Tuning a minibinder against a Paenibacillus DUF4825 protein

The starting design is a 67-residue minibinder that lays a short strand alongside a strand of its target, a DUF4825 domain-containing protein from Paenibacillus, and rests a helix on the neighboring surface. All structures and binding outcomes here come from computation, not measurement.

Target: MRRKDYWIAALFVIALAGFFYMEGEVKPSRALDAARYEQAQQDPLTHDIHAALQQRGKYMGSVSTLTGLNQELPYRDLEYTYQLYPEKLTAQLHFKRPSDEVEQGFFRRMIMYNATANLGLVDNMEAMDFHFPDAVYSVQRSQLMSWYGLHSHAELTEIEVWKAIVQEQVRRPDRVDAFYEQVVEISVP

Starting design: SLSFEEQIELMKKQTLENPNQVEIKALKGLTPEQRKEFKELFAEIDKILIFVSMTPEEKEKYLKEEQ

The predicted pose of the binder on its target:
């Protein structure tokens, strides 16, 4: 076998190894990474807001905006429908499962995070209600803005503000509990 | 129980009858074709409900542009 033939054979071996590495490692790794991302998006603790920021809108009357936004937010397997009051600038999510069946830590994080996203990213929304069979959890934009010490909801559309104010606080149980006690209005339906 | 098409028509009817209080059904469990039909419904409903959610100044401007 000439030296040239040996070299050509070595290049084929290298090319085959690269091909099998791609088929065995890289393609399955991309599917696994996508699954990990989807799972991380189901908890405020690990949620990445970038996709939700793309769903910003001016009007809460836009069903397309509301559904597009809330599909990018962490609700886990909770099922809900919408009840919209466009003249009152209020959106309600109506959940099928009682709130006392939701794990308490996640539940409080979910209310805080998802209320903040809707009231921050939908320009004219003034209130959001999380309506469960056993209780209604209501958040007013004015009380939410005052809690965060913000002058305008538009500040929440800045990724650095979102990370430093919303994400940082949702990771602290004492801050989540304080939001729940001071901002969330609870009533029986 | 209502078919998917009957649910679409019911949501249109209810939106037209009372645009100040509108129920939108869950979006989970839909086929790709059903999601497309919901998105087309949302585009129609959006025209009505966006207007209702506007300020009086925005409504006046919108109506002038409709001439």
């Amino acid at each position: 076998m000439r030296r040239k033939d040996y070299w050509i054979a070595a290049l084929f071996v290298i090319a085959l190894a690269g091909f099998f590495y791609m088929e065995g490692e890289v393609k399955p790794s991309r599917a696994l990474d996508a699954a990990r991302y989807e799972q991380a998006q189901q908890d405020p603790l690990t949620h990445d807001i970038h996709a939700a920021l793309q769903q910003r809108g001016k009007y809460m009357g836009s069903v397309s905006t509301l559904t597009g936004l809330n599909q990018e937010l962490p609700y886990r397997d909770l099922e809900y429908t919408y009840q919209l009051y466009p003249e009152k600038l209020t959106a309600q999510l109506h959940f099928k499962r009682p709130s006392d069946e939701v794990e308490q830590g996640f539940f409080r994080r979910m209310i805080m995070y998802n209320a903040t996203a809707n009231l921050g990213l939908v320009d004219n929304m003034e209130a959001m209600d999380f309506h469960f069979p056993d209780a209604v959890y209501s958040v007013q934009r004015s009380q939410l803005m005052s809690w965060y010490g913000l002058h305008s909801h538009a500040e929440l559309t800045e990724i650095e503000v979102w990370k430093a104010i919303v994400q940082e606080q949702v990771r602290r149980p004492d801050r989540v509990d304080a939001f729940y006690e001071q901002v969330v209005e609870i009533s029986v339906p | 129980s209502l078919s998917f098409e009957e649910q679409i028509e019911l949501m249109k009817k209810q939106t037209l009858e009372n645009p100040n209080q509108v129920e939108i059904k869950a979006l989970k469990g839909l086929t790709p074709e059903q999601r497309k039909e919901f998105k087309e419904l949302f585009a129609e409903i959006d025209k009505i409900l966006i207007f209702v959610s506007m300020t009086p100044e925005e409504k006046e401007k919108y109506l002038k542009e409709e001439q």

The binder's Val22 and Ile24 pair through their backbones with target Leu84 and Tyr82. Its second helix, including Phe42, Asp46, Leu49 and Ile50, covers the target's stretch from Tyr59 to Ser64. From the third helix, binder Glu58 reaches target Lys58 and Tyr59.

With V52A/E58D, the binder is predicted to bind less avidly than the starting design. Alanine at 52 still touches target Pro86 but loses Glu87. The shorter Asp58 gives up the salt bridge to target Lys58 and the hydrogen bond and packing with Tyr59. Binder Ser53 gains a hydrogen bond to target Asn124, which apparently cannot compensate. Either mutation could be responsible, and neither is kept.

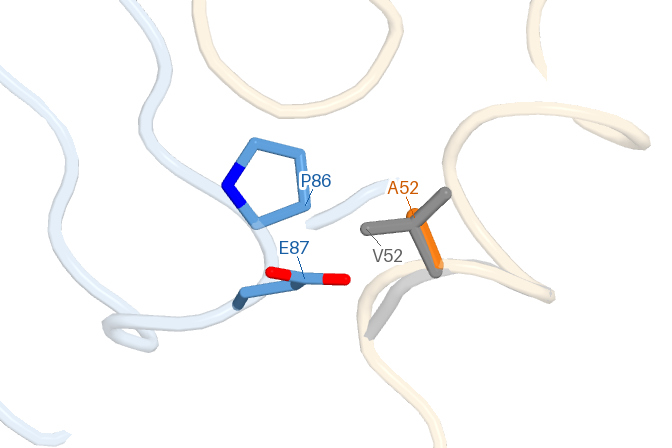
V52A beside target Pro86 and Glu87, with the old side chain in gray, the new in orange and target residues in blue. Dashes in these pictures mark polar contacts in a single prediction; the text follows the consensus of the predictions, so the two can differ.

Following F42H, the complex shows improved predicted binding. Histidine lies against target Val63 just as phenylalanine did, and binder Ile50 picks up contact with target Gly61. A smaller, more polar ring may suit a spot near the target's Ser64 and Thr67, though the contacts don't settle the reason. This becomes the best design so far.

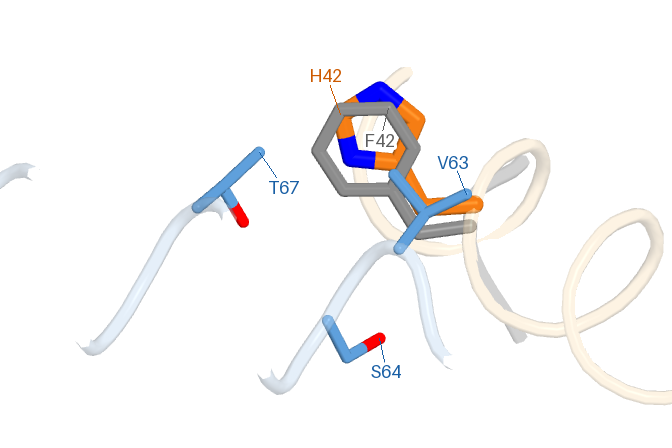
F42H with target Val63, Ser64 and Thr67.

The mutant D46P/S53D is predicted to fall far short of the best design so far. It has no reliable docked position. Binder Asp46 had hydrogen-bonded to the backbone of target Val63 and Ser64, which proline's side chain cannot do, and proline also tends to break helices. Replacing binder Ser53 adds a charge beside target Pro86. Both are plausible causes.

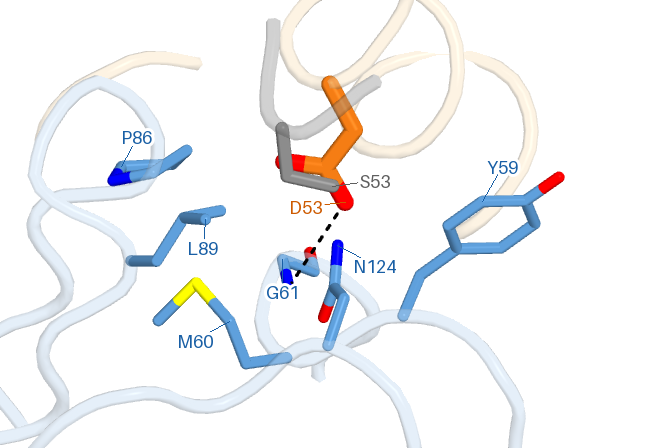
S53D among target Tyr59, Met60, Gly61, Pro86, Leu89 and Asn124.

With D46N/M54L, modelled binding is much weaker. Asn46 retains most of aspartate's contacts but loses the hydrogen bond to the target's Ser64 backbone, while Leu54 sits on target Tyr59 as methionine did. Elsewhere, binder Ser53 loses its bond to target Asn124, and binder Glu58 loses its salt bridge and hydrogen bond. This mutant alone cannot divide the blame.

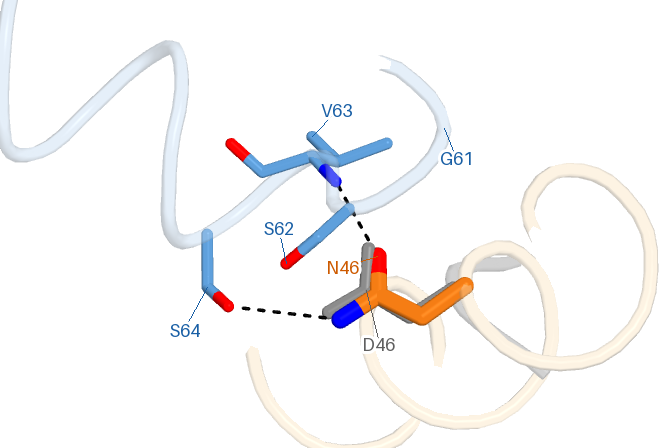
D46N beside target Gly61, Ser62, Val63 and Ser64.

Following H42F/E58Q, predicted binding is badly impaired. Phe42 returns to target Val63, undoing the earlier favorable mutation. Gln58 has glutamate's length without its charge, so it forms no salt bridge with target Lys58, and it only grazes Tyr59. Both changes probably contribute.

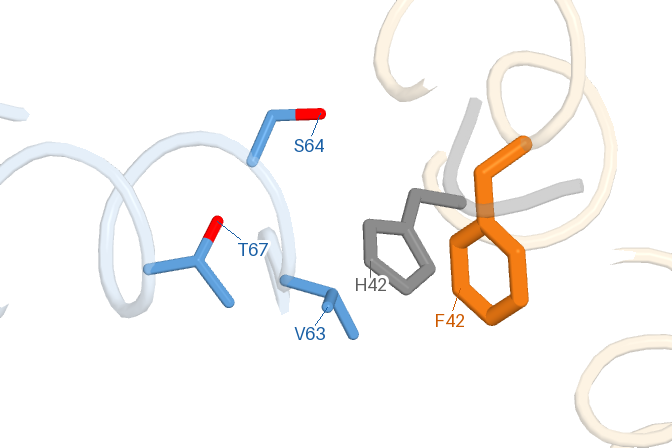
H42F with target Val63, Ser64 and Thr67.

The mutant E23N/E58K is expected to underperform by a wide margin. The model cannot place it on the target with confidence. Binder Glu23 had only brushed the target strand, whereas lysine at 58 puts a positive charge opposite the target's own Lys58. Repulsion is the likelier explanation, although E23N is not tested separately.

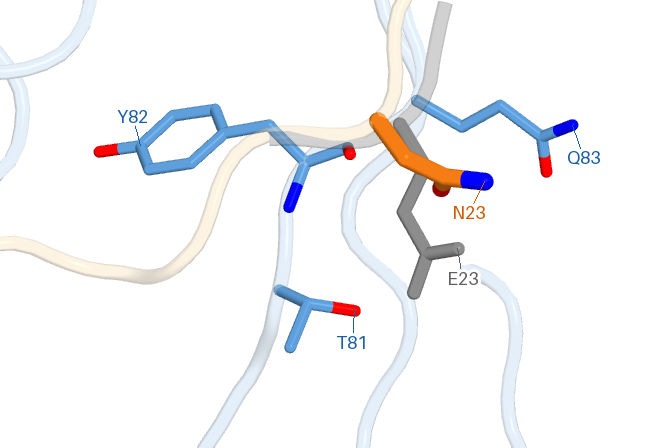
E23N next to target Thr81, Tyr82 and Gln83.

With E58Y alone, the binder may well bind far less avidly, according to the prediction. Again no dependable arrangement emerges. Tyrosine could in principle stack on target Tyr59, but it is bulky and offers Lys58 no negative charge, so it seems a poor substitute for glutamate.

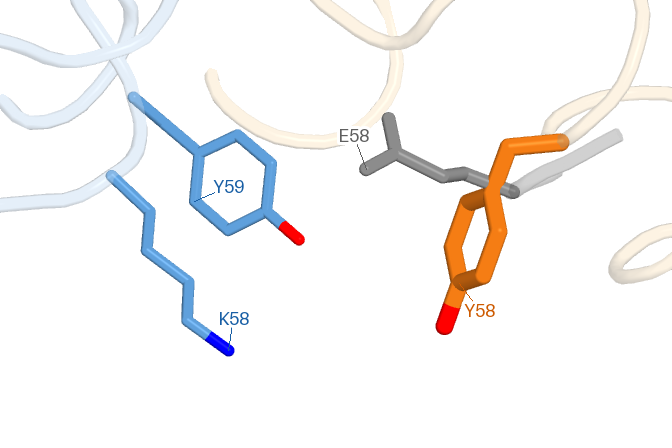
E58Y near target Lys58 and Tyr59.

Following D46N on its own, computed binding drops sharply. Asn46 still contacts target Ser62 and Val63 and keeps hydrogen bonds to Val63 and Ser64, but the bond to the Ser64 backbone is gone. Backbone NH groups at the start of a helix, as here in the target, welcome a negative carboxylate, and a neutral amide probably caps them less well. M54L is therefore not needed to explain the earlier double mutant's decline.

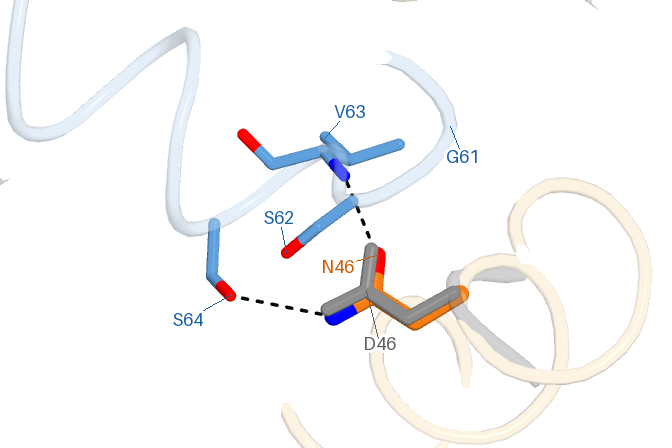
D46N facing the target stretch from Gly61 to Ser64.

The single mutant E58D ranks far below the best design so far in predicted binding. Aspartate keeps the charge but is a carbon shorter, and it makes no lasting contact with target Lys58 or Tyr59. Taken with the glutamine, lysine and tyrosine mutants, this suggests that the position needs both negative charge and reach.

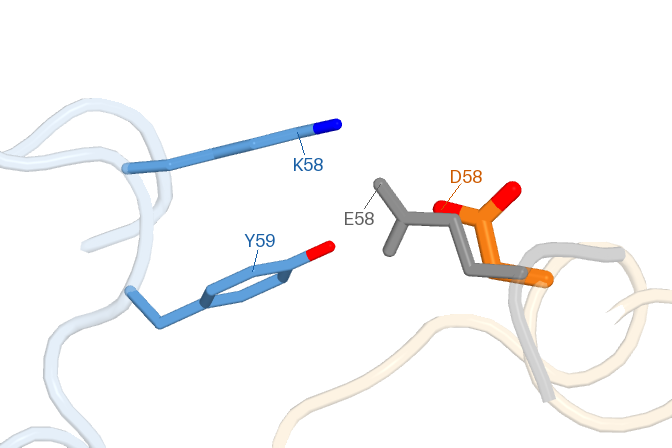
E58D with target Lys58 and Tyr59.

With Q21I/E23L, the binder is expected to hold the target much less tightly. In the loop before the binder's strand, Ile21 contacts target Gln83 in place of Tyr85, while Leu23 merely skims Tyr82. The binder shifts, losing the salt bridge from its Lys28 to target Glu79 and the contact from its Ile50 to target Gly61. The added hydrophobic side chains seem to find little to bury against.

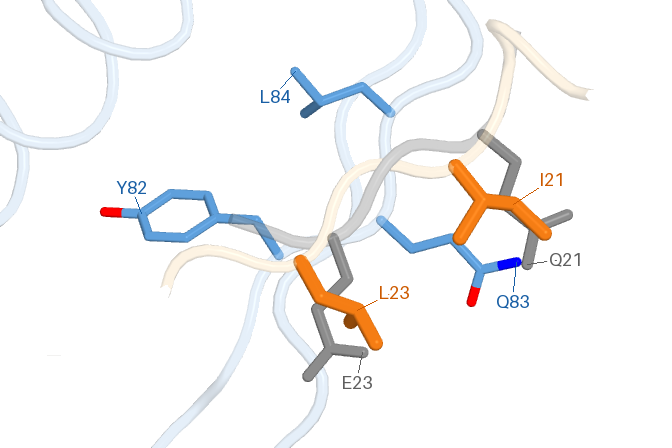
Q21I/E23L near target Tyr82, Gln83 and Leu84, with the old binder laid onto the new pose.

Following Q21S/A26I, the modelled complex shows severely impaired binding. Its docking is too uncertain to read contacts from. Serine may be too short to cover target Tyr85 as glutamine did, or isoleucine too large where binder Ala26 lightly touched target Tyr80 and Thr81.

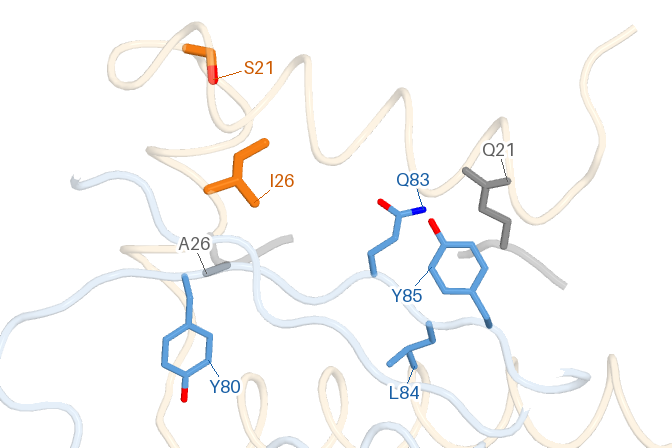
Q21S/A26I laid onto the earlier design's pose, with target Tyr80, Gln83, Leu84 and Tyr85.

The mutant A26V/L49V is predicted to outperform the best design so far. Val26, in the loop after the binder's strand, settles against target Tyr80 and Tyr82, which alanine scarcely reached. Val49 preserves leucine's contacts with target Gly61 and Pro86. Binder His42 now also meets target Thr67, while binder Asp46 stops packing against Val63. Nonpolar contact with the tyrosines is an appealing explanation, but the mutations are not separated. Both carry forward.

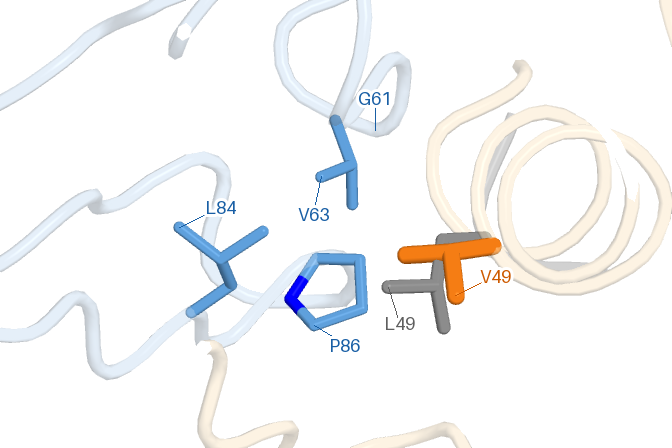
L49V among target Gly61, Val63, Leu84 and Pro86.

With I24F, predicted binding becomes far weaker. Phe24 keeps the backbone pairing and the contacts with target Val63 and Tyr82, and adds Thr67 and Leu84. Its binder neighbors gain contacts too, but Val26 loses target Tyr82. The ring may crowd a space that isoleucine already fills well; touching more of the target need not mean fitting it better.

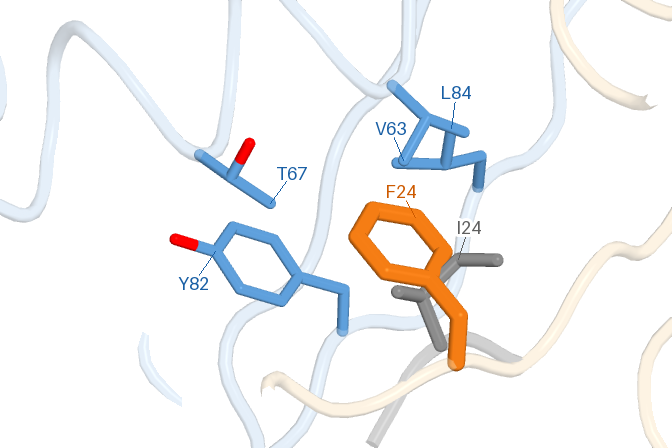
I24F surrounded by target Val63, Thr67, Tyr82 and Leu84.

Following Q21D/F38L, computed binding improves. Asp21 stays against target Tyr85 and hydrogen-bonds to Gln83, which glutamine simply rested on in the best design so far. Binder Asn20 gains a hydrogen bond to the backbone of target Glu87. Position 38, in the second helix, has no stable target contact before or after, so any effect there is presumably indirect. The new polar bonds may explain the gain, but credit belongs to the pair, and both are kept.

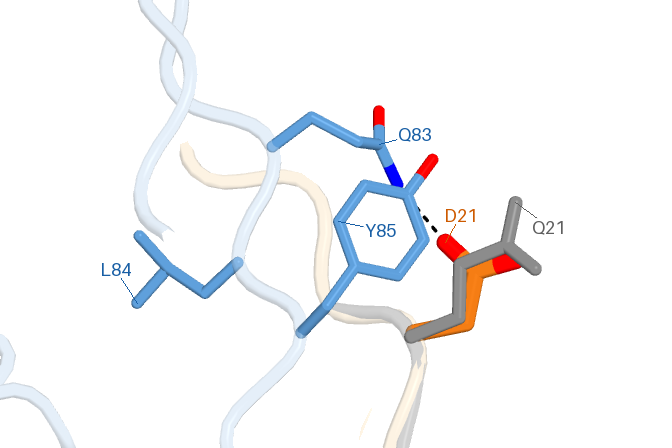
Q21D beside target Gln83, Leu84 and Tyr85.

The mutant K25L roughly matches the best design so far in predicted binding. Lysine and leucine alike make only glancing contact with target Thr81, which may be why the swap matters so little. Lys25 stays.

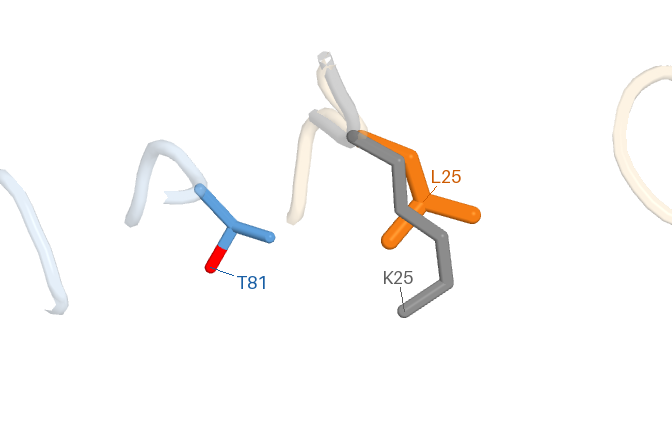
K25L next to target Thr81.

The best design overall carries Q21D/A26V/F38L/F42H/L49V. It is predicted to bind far better than the start, with a confidently modelled interface.

Final design: SLSFEEQIELMKKQTLENPNDVEIKVLKGLTPEQRKELKELHAEIDKIVIFVSMTPEEKEKYLKEEQ

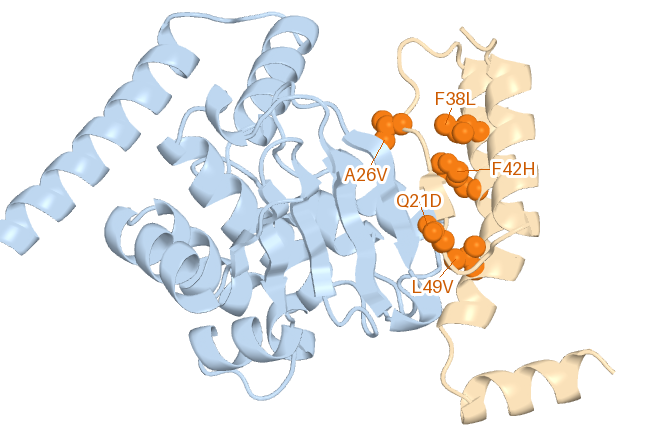
The final complex, with the target in pale blue, the binder in pale orange and side chains that differ from the start as orange spheres.

For this target, the predictions favor a binder strand paired with target Tyr82 and Leu84, flanked by well-placed acids and modest hydrophobic side chains. The binder does best with aspartate at 46, capping target Val63 and Ser64, and glutamate at 58, reaching target Lys58 and Tyr59. Isoleucine is preferred at 24 and histidine at 42, both against target Val63. With the caveat that they arrived in pairs, the predictions also support valine at 26 against the target's tyrosines, valine at 49 against Gly61 and Pro86, and aspartate at 21 by Gln83. They argue against neutralizing either key acid, shortening or reversing the charge at 58, putting a bulky ring at 24, or making 21 and 23 hydrophobic together.